User: A target phenylalanine, nestled against the binder's second helix, marks the site I'm studying. The target is an eCIS core domain-containing protein from Micrococcaceae, and the design is a 69-residue minibinder.

Target sequence: MNSRDRLRSALNWVNGSTLLGLALAKLAGCEIRPAPRGLLFAHGYSPGLPKASAFTVGNVVLFRAGHAEVARRPSLVAHEARHSAQYALCFGVPFFPAYFFFAGLSWLLTGDPASRNPFERAAGLQAGGYTERPVRPALRRVLRRRVLRRVSVPRRISVPHRPAPGRQPRPPRLPGQ

Starting binder: QFELMAYIAGEDELDTFMDEMGEAFELALAFVIVLSEDDPDSELLAGSRSFLEPVSRRVTEYFEWRAAQ

Predicted complex (target, then binder):
């Protein structure tokens, strides 16, 4: 175990998130095993929430599946291990409100709580078993305008719209308008 | 500060996290801007922009620091 793994593990013990993960694993009746990189694997997670096949709390990675099945899924393990580093970066328990804030934002943007959640994207959406959904069409039109404005706005000004009394309308921003 | 974060997470993993954070806040800012065009006097929308913009600046600062390494 390298120095970075030792520091991340120690931070998640000190910030209380690993103790919380162990408490959850014990309450759920999981079999807890030591794992590489200062992680702990809890197998046999049976409660109905969260619905995911695996999730991480501090240094504890909780799996619905047993050891043999998890050994065949290294990308899922890597996804969950990245969440452990995220707990350390967030000082433990503050990970939860940050995660759910971005889950809510992702849902507003795409209809899916994972697709634009930076915690899930940084851990790897496909590795975690998520299917990426696109940004909602209305927002895609705005983003297309902003992207094209950023790419094409060196020197050209769009033809002005007819102004309303007392206020100037914004110039056109989307090329396919 | 950024040095400690990079040590904890790993440089590549922190770069990815900061990039995704920046994307999420940029999308949220675009959303607030669209809503502000329909309600330009909203104090809630102005406050939302004031909250979102410093985070986007912090992400930019990270990548400036990273490039200077």
């Amino acid at each position: 175990m390298n120095s970075r793994d030792r520091l991340r593990s120690a931070l998640n013990w000190v910030n209380g998130s690993t103790l919380l993960g162990l408490a959850l694993a014990k309450l759920a009746g999981c079999e807890i095993r030591p794992a590489p990189r200062g992680l702990l694997f809890a197998h046999g997670y049976s409660p109905g929430l969260p619905k995911a096949s695996a999730f991480t709390v501090g240094n504890v990675v909780l799996f619905r599946a047993g050891h043999a099945e998890v050994a065949r899924r290294p990308s899922l393990v890597a996804h969950e291990a990245r969440h452990s580093a995220q707990y350390a970066l967030c000082f433990g328990v503050p990970f939860f409100p940050a995660y759910f804030f971005f889950a809510g934002l992702s849902w507003l943007l795409t209809g899916d709580p994972a697709s634009r959640n930076p915690f899930e994207r940084a851990a790897g959406l496909q590795a975690g078993g998520y299917t990426e959904r696109p940004v909602r069409p209305a927002l895609r039109r705005v983003l297309r305008r902003r992207v094209l404005r950023r790419v094409s706005v060196p020197r050209r000004i769009s033809v002005p719209h007819r102004p309303a009394p007392g206020r100037q309308p914004r110039p056109p921003r989307l090329p396919g308008q | 500060q950024f040095e400690l974060m990079a040590y904890i997470a790993g440089e590549d993993e922190l770069d990815t996290f900061m990039d995704e954070m920046g994307e999420a806040f940029e999308l949220a800012l675009a959303f607030v801007i669209v809503l502000s065009e329909d309600d330009p006097d909203s104090e809630l929308l102005a406050g939302s922009r004031s909250f979102l913009e410093p985070v986007s600046r912090r992400v930019t600062e990270y990548f400036e620091w990273r490039a200077a390494q």

How do they fit together?

Model: That residue is target Phe102, which meets binder Met21, Ala24 and Phe25. The binder's second helix runs along a hydrophobic surface bordered by arginines, while its first helix rests on target Leu7, Leu11 and Leu89. The structures here are computed, so every effect on binding is a prediction rather than a measurement.

User: I'm deciding whether to order the A9W variant. Does it bind better or worse than the start?

Model: Worse; predicted binding drops. Binder Ala9, in the first helix, only grazes target Arg4 and Leu89. Tryptophan may be too bulky there, but this variant cannot be placed reliably on the target, so the cause is uncertain. The start remains the incumbent, the best design so far.

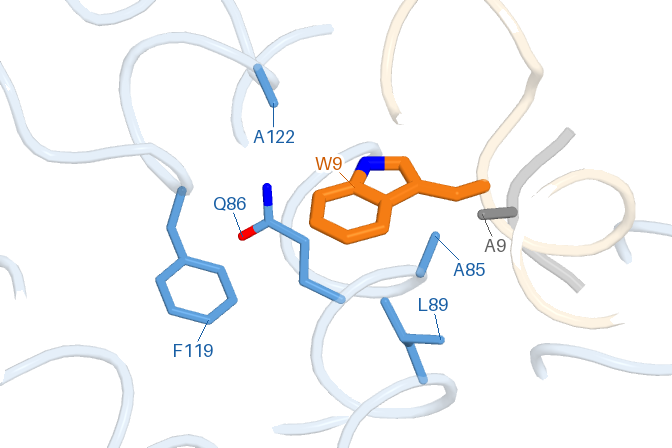
A9W, with the old side chain in gray, the new one in orange, and target residues including Gln86, Leu89 and Phe119 in blue. The close-ups each come from a single predicted structure, whose polar contacts are dashed; the text goes by what most predictions agree on, which may be fewer bonds.

User: Will the target be bound less tightly after F31Y?

Model: No, about equally tightly in the prediction. Binder Phe31, in the second helix, rests on target Leu139. Tyrosine keeps that contact and adds target Leu108 and Leu109, while the binder shifts and its Glu37 pairs with target Arg145. The extra contacts bring no clear advantage, so phenylalanine stays.

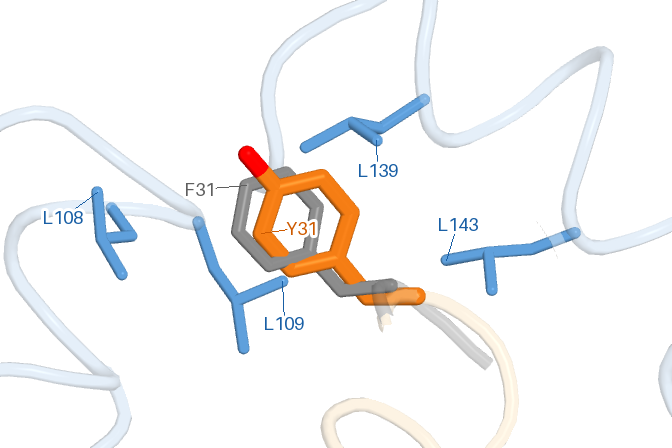
F31Y near target Leu108, Leu109, Leu139 and Leu143, with the old binder laid onto the new pose.

User: Does I33D make the association less stable?

Model: No, the modelled association becomes far more stable. Binder Ile33, in the second helix, hardly reaches target Arg146. Aspartate lies against that arginine and forms a salt bridge with target Arg150. The binder repositions, and its Leu27 loses target Leu109. A carboxylate probably suits this positive patch much better than a hydrocarbon does. I33D is carried forward.

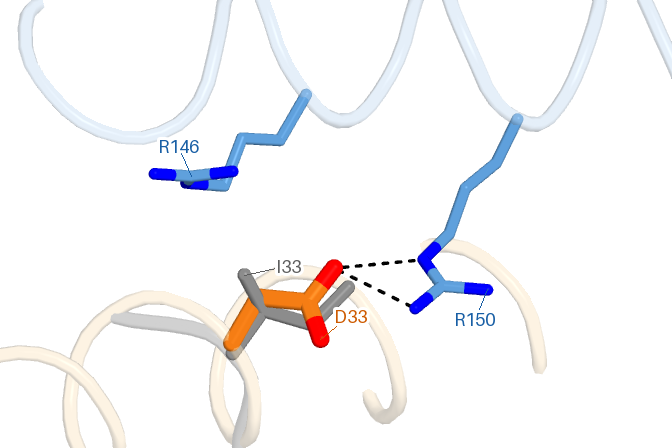
I33D near target Arg146 and Arg150, with the old binder laid onto the new pose.

User: Predict the consequence of Y7Q for target engagement.

Model: Probably stronger engagement, by the prediction. In the incumbent's first helix, Tyr7 hydrogen-bonds to target Ser3, makes a backbone hydrogen bond with target Arg4 and leans on target Leu7. Glutamine merely brushes the latter two, but binder Ile8 gains contact with target Arg8, and binder Thr16 with target Ala122. Removing the ring may let other residues settle closer. Y7Q joins the incumbent.

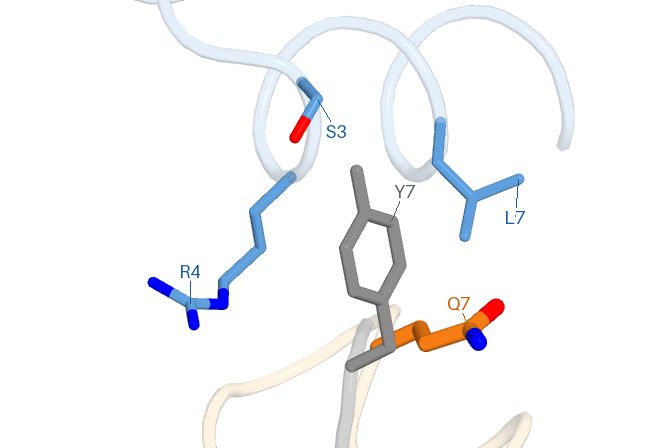
Y7Q beside target Ser3, Arg4 and Leu7.

User: Does F25A weaken binding?

Model: No, it is predicted to strengthen it greatly. Binder Phe25, in the second helix, presses on target Phe102, which alanine scarcely reaches. Elsewhere, binder Met21, Ala30 and Phe31 gain contacts with target Phe119, Val147 and Leu108, respectively, although binder Asp19 loses its salt bridge to target Arg170. The large ring plausibly keeps the helix from seating well along its length. F25A is kept alongside I33D and Y7Q.

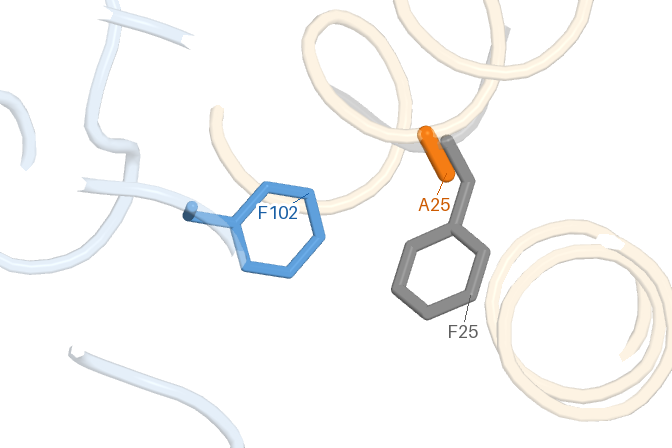
F25A beside target Phe102.

User: If I order E20R, should I expect better or worse binding than the incumbent's?

Model: Neither; predicted binding is about the same. Binder Glu20, in the second helix, lies against target Pro118, Arg121 and Ala122, forming a salt bridge with the arginine. The substitution preserves the packing but puts like charges close together. That this is tolerated suggests the bridge contributes little. Glutamate stays.

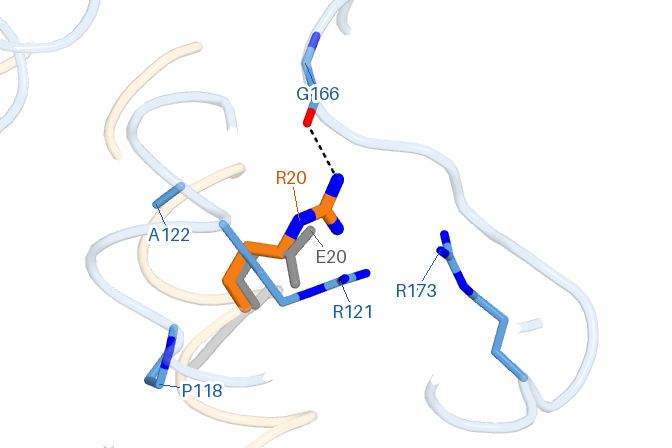
E20R with target residues including Pro118, Arg121 and Ala122.

User: Will the target be held less tightly after E13D?

Model: No, the computed grip is about equal. Binder Glu13, early in the second helix, rests against target Arg82 in the incumbent. The shorter aspartate forms a salt bridge with it, while binder Leu14 loses target Leu89. Gain and loss may offset each other, and the substitution is not kept.

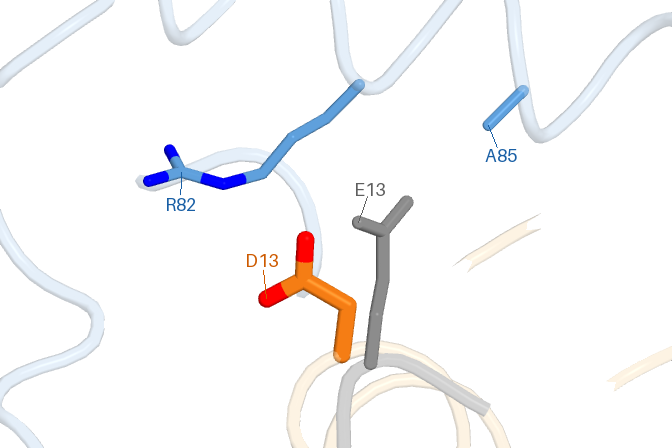
E13D beside target Arg82 and Ala85.

User: Does F63H destabilize the association?

Model: No, predicted stability is about the same. Binder Phe63, in the third helix, only skims Arg155 in a target loop, and histidine finds no lasting contact. There seems little interaction to lose, and the incumbent stands.

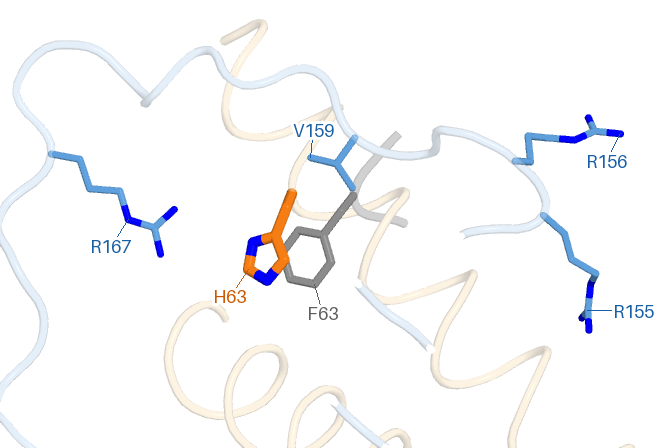
F63H with target Arg155, Arg156, Val159 and Arg167.

User: What do you predict for engagement with F63K?

Model: Probably no change in modelled engagement. Lysine gives up the same faint contact with target Arg155 and makes no steady replacement. Together with histidine, it suggests that this binder position is peripheral. Phenylalanine remains.

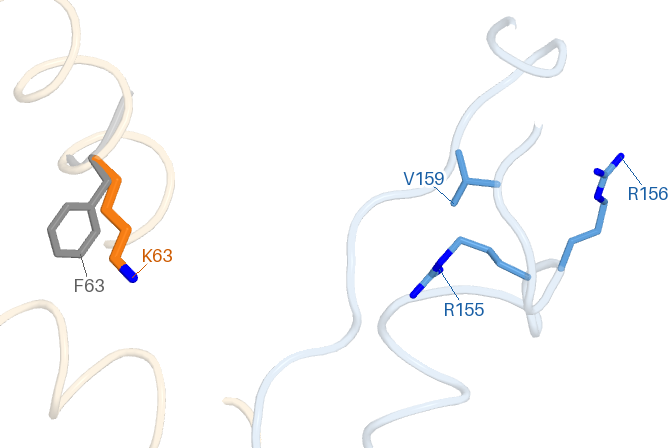
F63K with target Arg155, Arg156 and Val159.

User: Does F31K weaken binding?

Model: Yes, predicted binding falls sharply. In the incumbent, Phe31 nestles among target Leu105, Leu108, Leu109 and Leu143. Lysine touches target Leu109 and Leu139, and the binder moves. Its Glu26 gains a salt bridge to target Arg146 and its Ala28 meets target Leu105, but its Leu29 and Asp33 both lose target Arg150, and its Ala30 leaves target Val147. Since tyrosine is tolerated in the starting design, the likely problem is trading an aromatic ring for a charge among leucines. Phenylalanine stays.

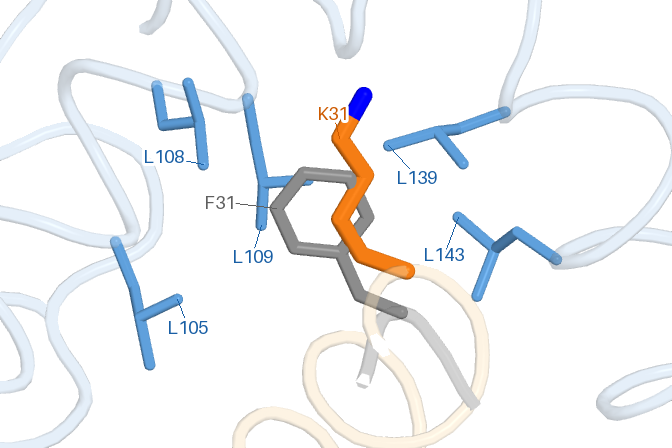
F31K near target Leu105, Leu108, Leu109, Leu139 and Leu143, with the old binder laid onto the new pose.

User: I'm considering ordering L29M. Does it bind better or worse than the incumbent?

Model: Neither; it is expected to bind about as well. Binder Leu29, in the second helix, lies along target Arg150, and so does methionine. Either can presumably cover the nonpolar stretch of the arginine side chain. Leucine is retained.

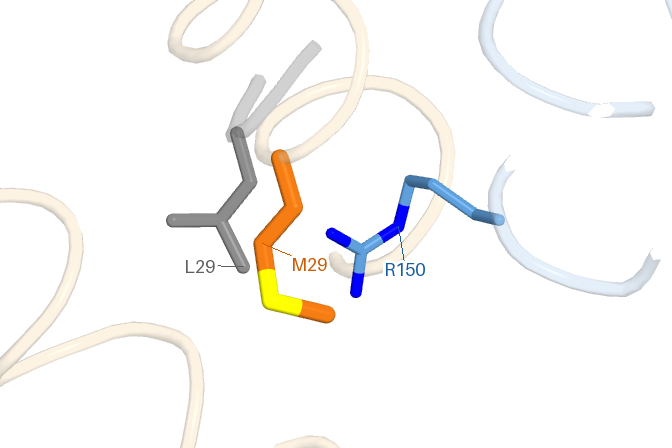
L29M beside target Arg150.

User: Will T60I loosen the hold on the target?

Model: No, the hold is predicted to be about as tight. Binder Thr60, in the third helix, has only a glancing contact with target Arg155, and isoleucine has no consistent partner. The added hydrophobic surface apparently goes unused, so the incumbent is unchanged.

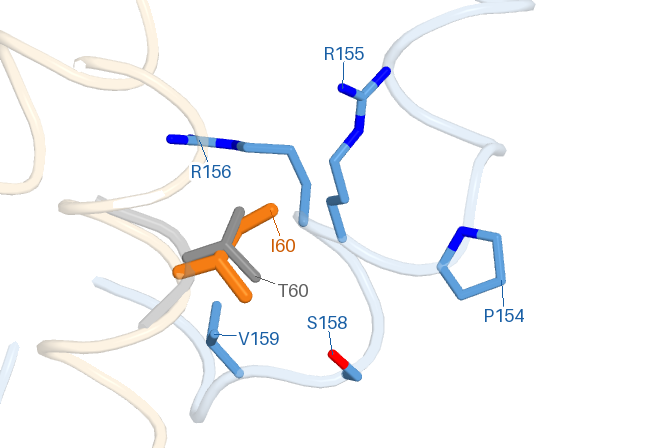
T60I with target residues including Pro154, Arg155 and Arg156.

User: Does F17Y make the complex less stable?

Model: No, computed stability is much the same. Binder Phe17, in the second helix, fits against target Gln86, Leu89, Phe119 and Ala122, and tyrosine keeps them all. The shared ring probably does the work, with the hydroxyl simply accommodated. The substitution is not adopted.

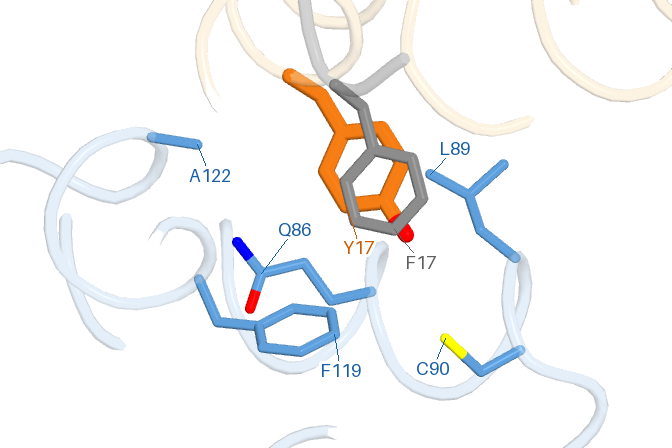
F17Y among target Gln86, Leu89, Cys90, Phe119 and Ala122.

User: Predict how G22E affects target engagement.

Model: Engagement is expected to stay about level. Binder Gly22, in the second helix, is just within reach of target Arg155, yet glutamate forms no steady contact. Binder Glu23 gains a salt bridge with target Arg170 and touches target Arg173, and binder Leu27 meets target Pro175. Meanwhile, binder Glu26 loses its bridge to target Arg150, and binder Ala30 loses target Val147. These exchanges may cancel out, and glycine stays.

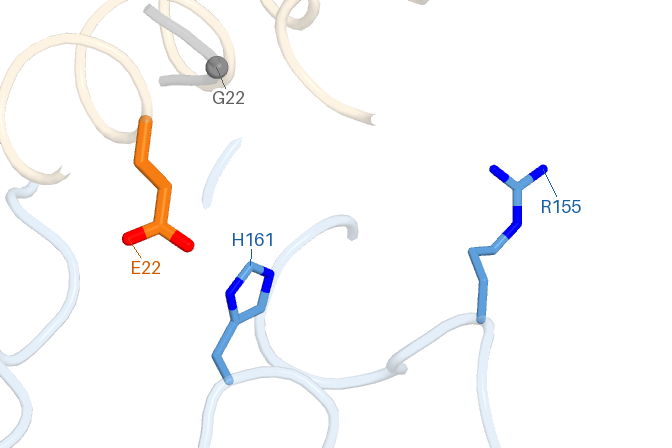
G22E with target Arg155 and His161.

User: Does G22A weaken binding?

Model: No, predicted binding looks unaffected. Alanine loses glycine's slight contact with target Arg155. Binder Asp19 gains a salt bridge to target Arg173, while binder Glu26 and Ala30 lose the same contacts as with G22E. Alanine generally favors helices more than glycine does, but no benefit shows here, so the incumbent holds.

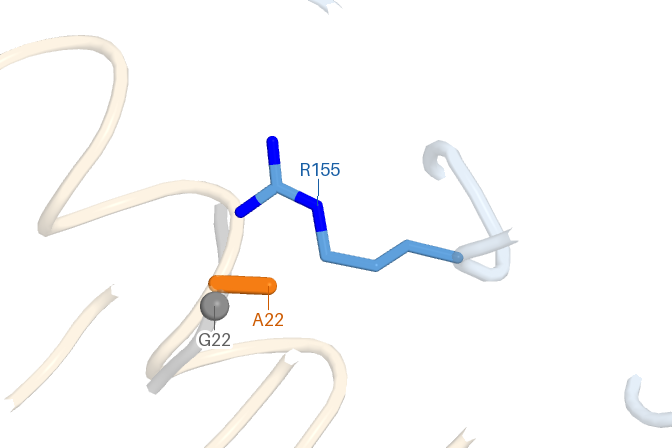
G22A with target Arg155.

User: Before I order A6Q, is it better or worse than the incumbent?

Model: Neither; modelled binding is about the same. Binder Ala6, in the first helix, only brushes target Arg4, and glutamine does no more despite its length and polar tip. Alanine is retained.

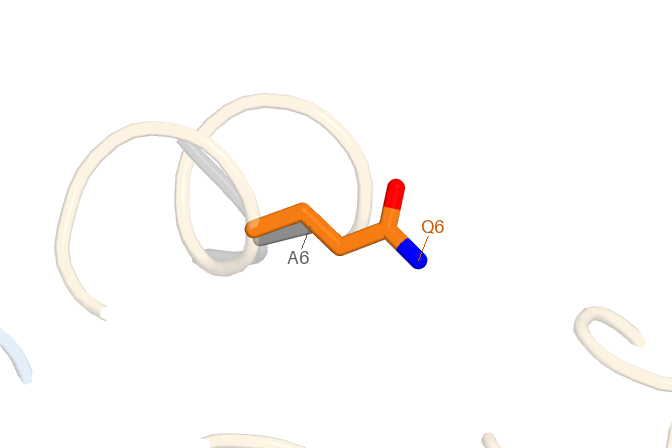
A6Q, with no target residue close enough to be drawn.

User: Which design is best overall?

Model: The one carrying Y7Q, F25A and I33D. It is predicted to bind far better than the start, and its interface is modelled with confidence.

Final binder: QFELMAQIAGEDELDTFMDEMGEAAELALAFVDVLSEDDPDSELLAGSRSFLEPVSRRVTEYFEWRAAQ

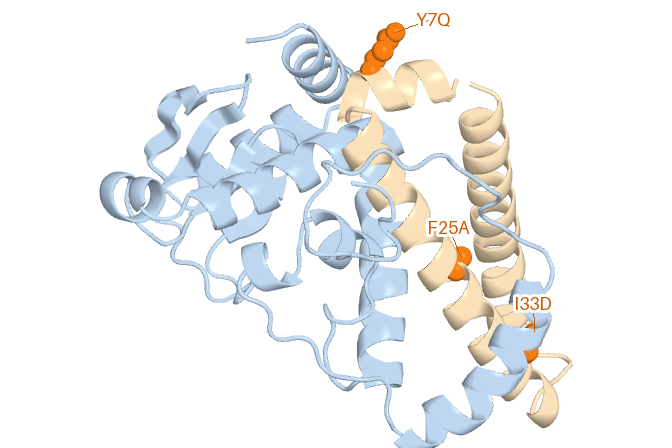
The whole final complex, with the target in pale blue, the binder in pale orange and the side chains that differ from the start as orange spheres.

User: What does this target want from a binder?

Model: The predictions favor a closely seated helix with a hydrophobic face and an acidic edge. On the binder, that means aromatic rings at position 31, among the leucines around target Leu109, and at position 17, beside target Leu89 and Phe119. Phenylalanine or tyrosine serves at either. They also favor a small alanine at binder position 25, opposite target Phe102, aspartate at 33, facing target Arg146 and Arg150, and glutamine over tyrosine at 7.

Binder Met5 and Ile8 add packing against target Leu89, as do binder Met21, Ala24, Phe51 and Leu52 around target Phe102, although no variant tests them. The substitutions tried at binder positions 6, 13, 20, 22, 29, 60 and 63 make little predicted difference. The predictions argue against tryptophan at binder position 9, a bulky ring at 25, isoleucine at 33 and lysine at 31, where its charge would face the target's leucines.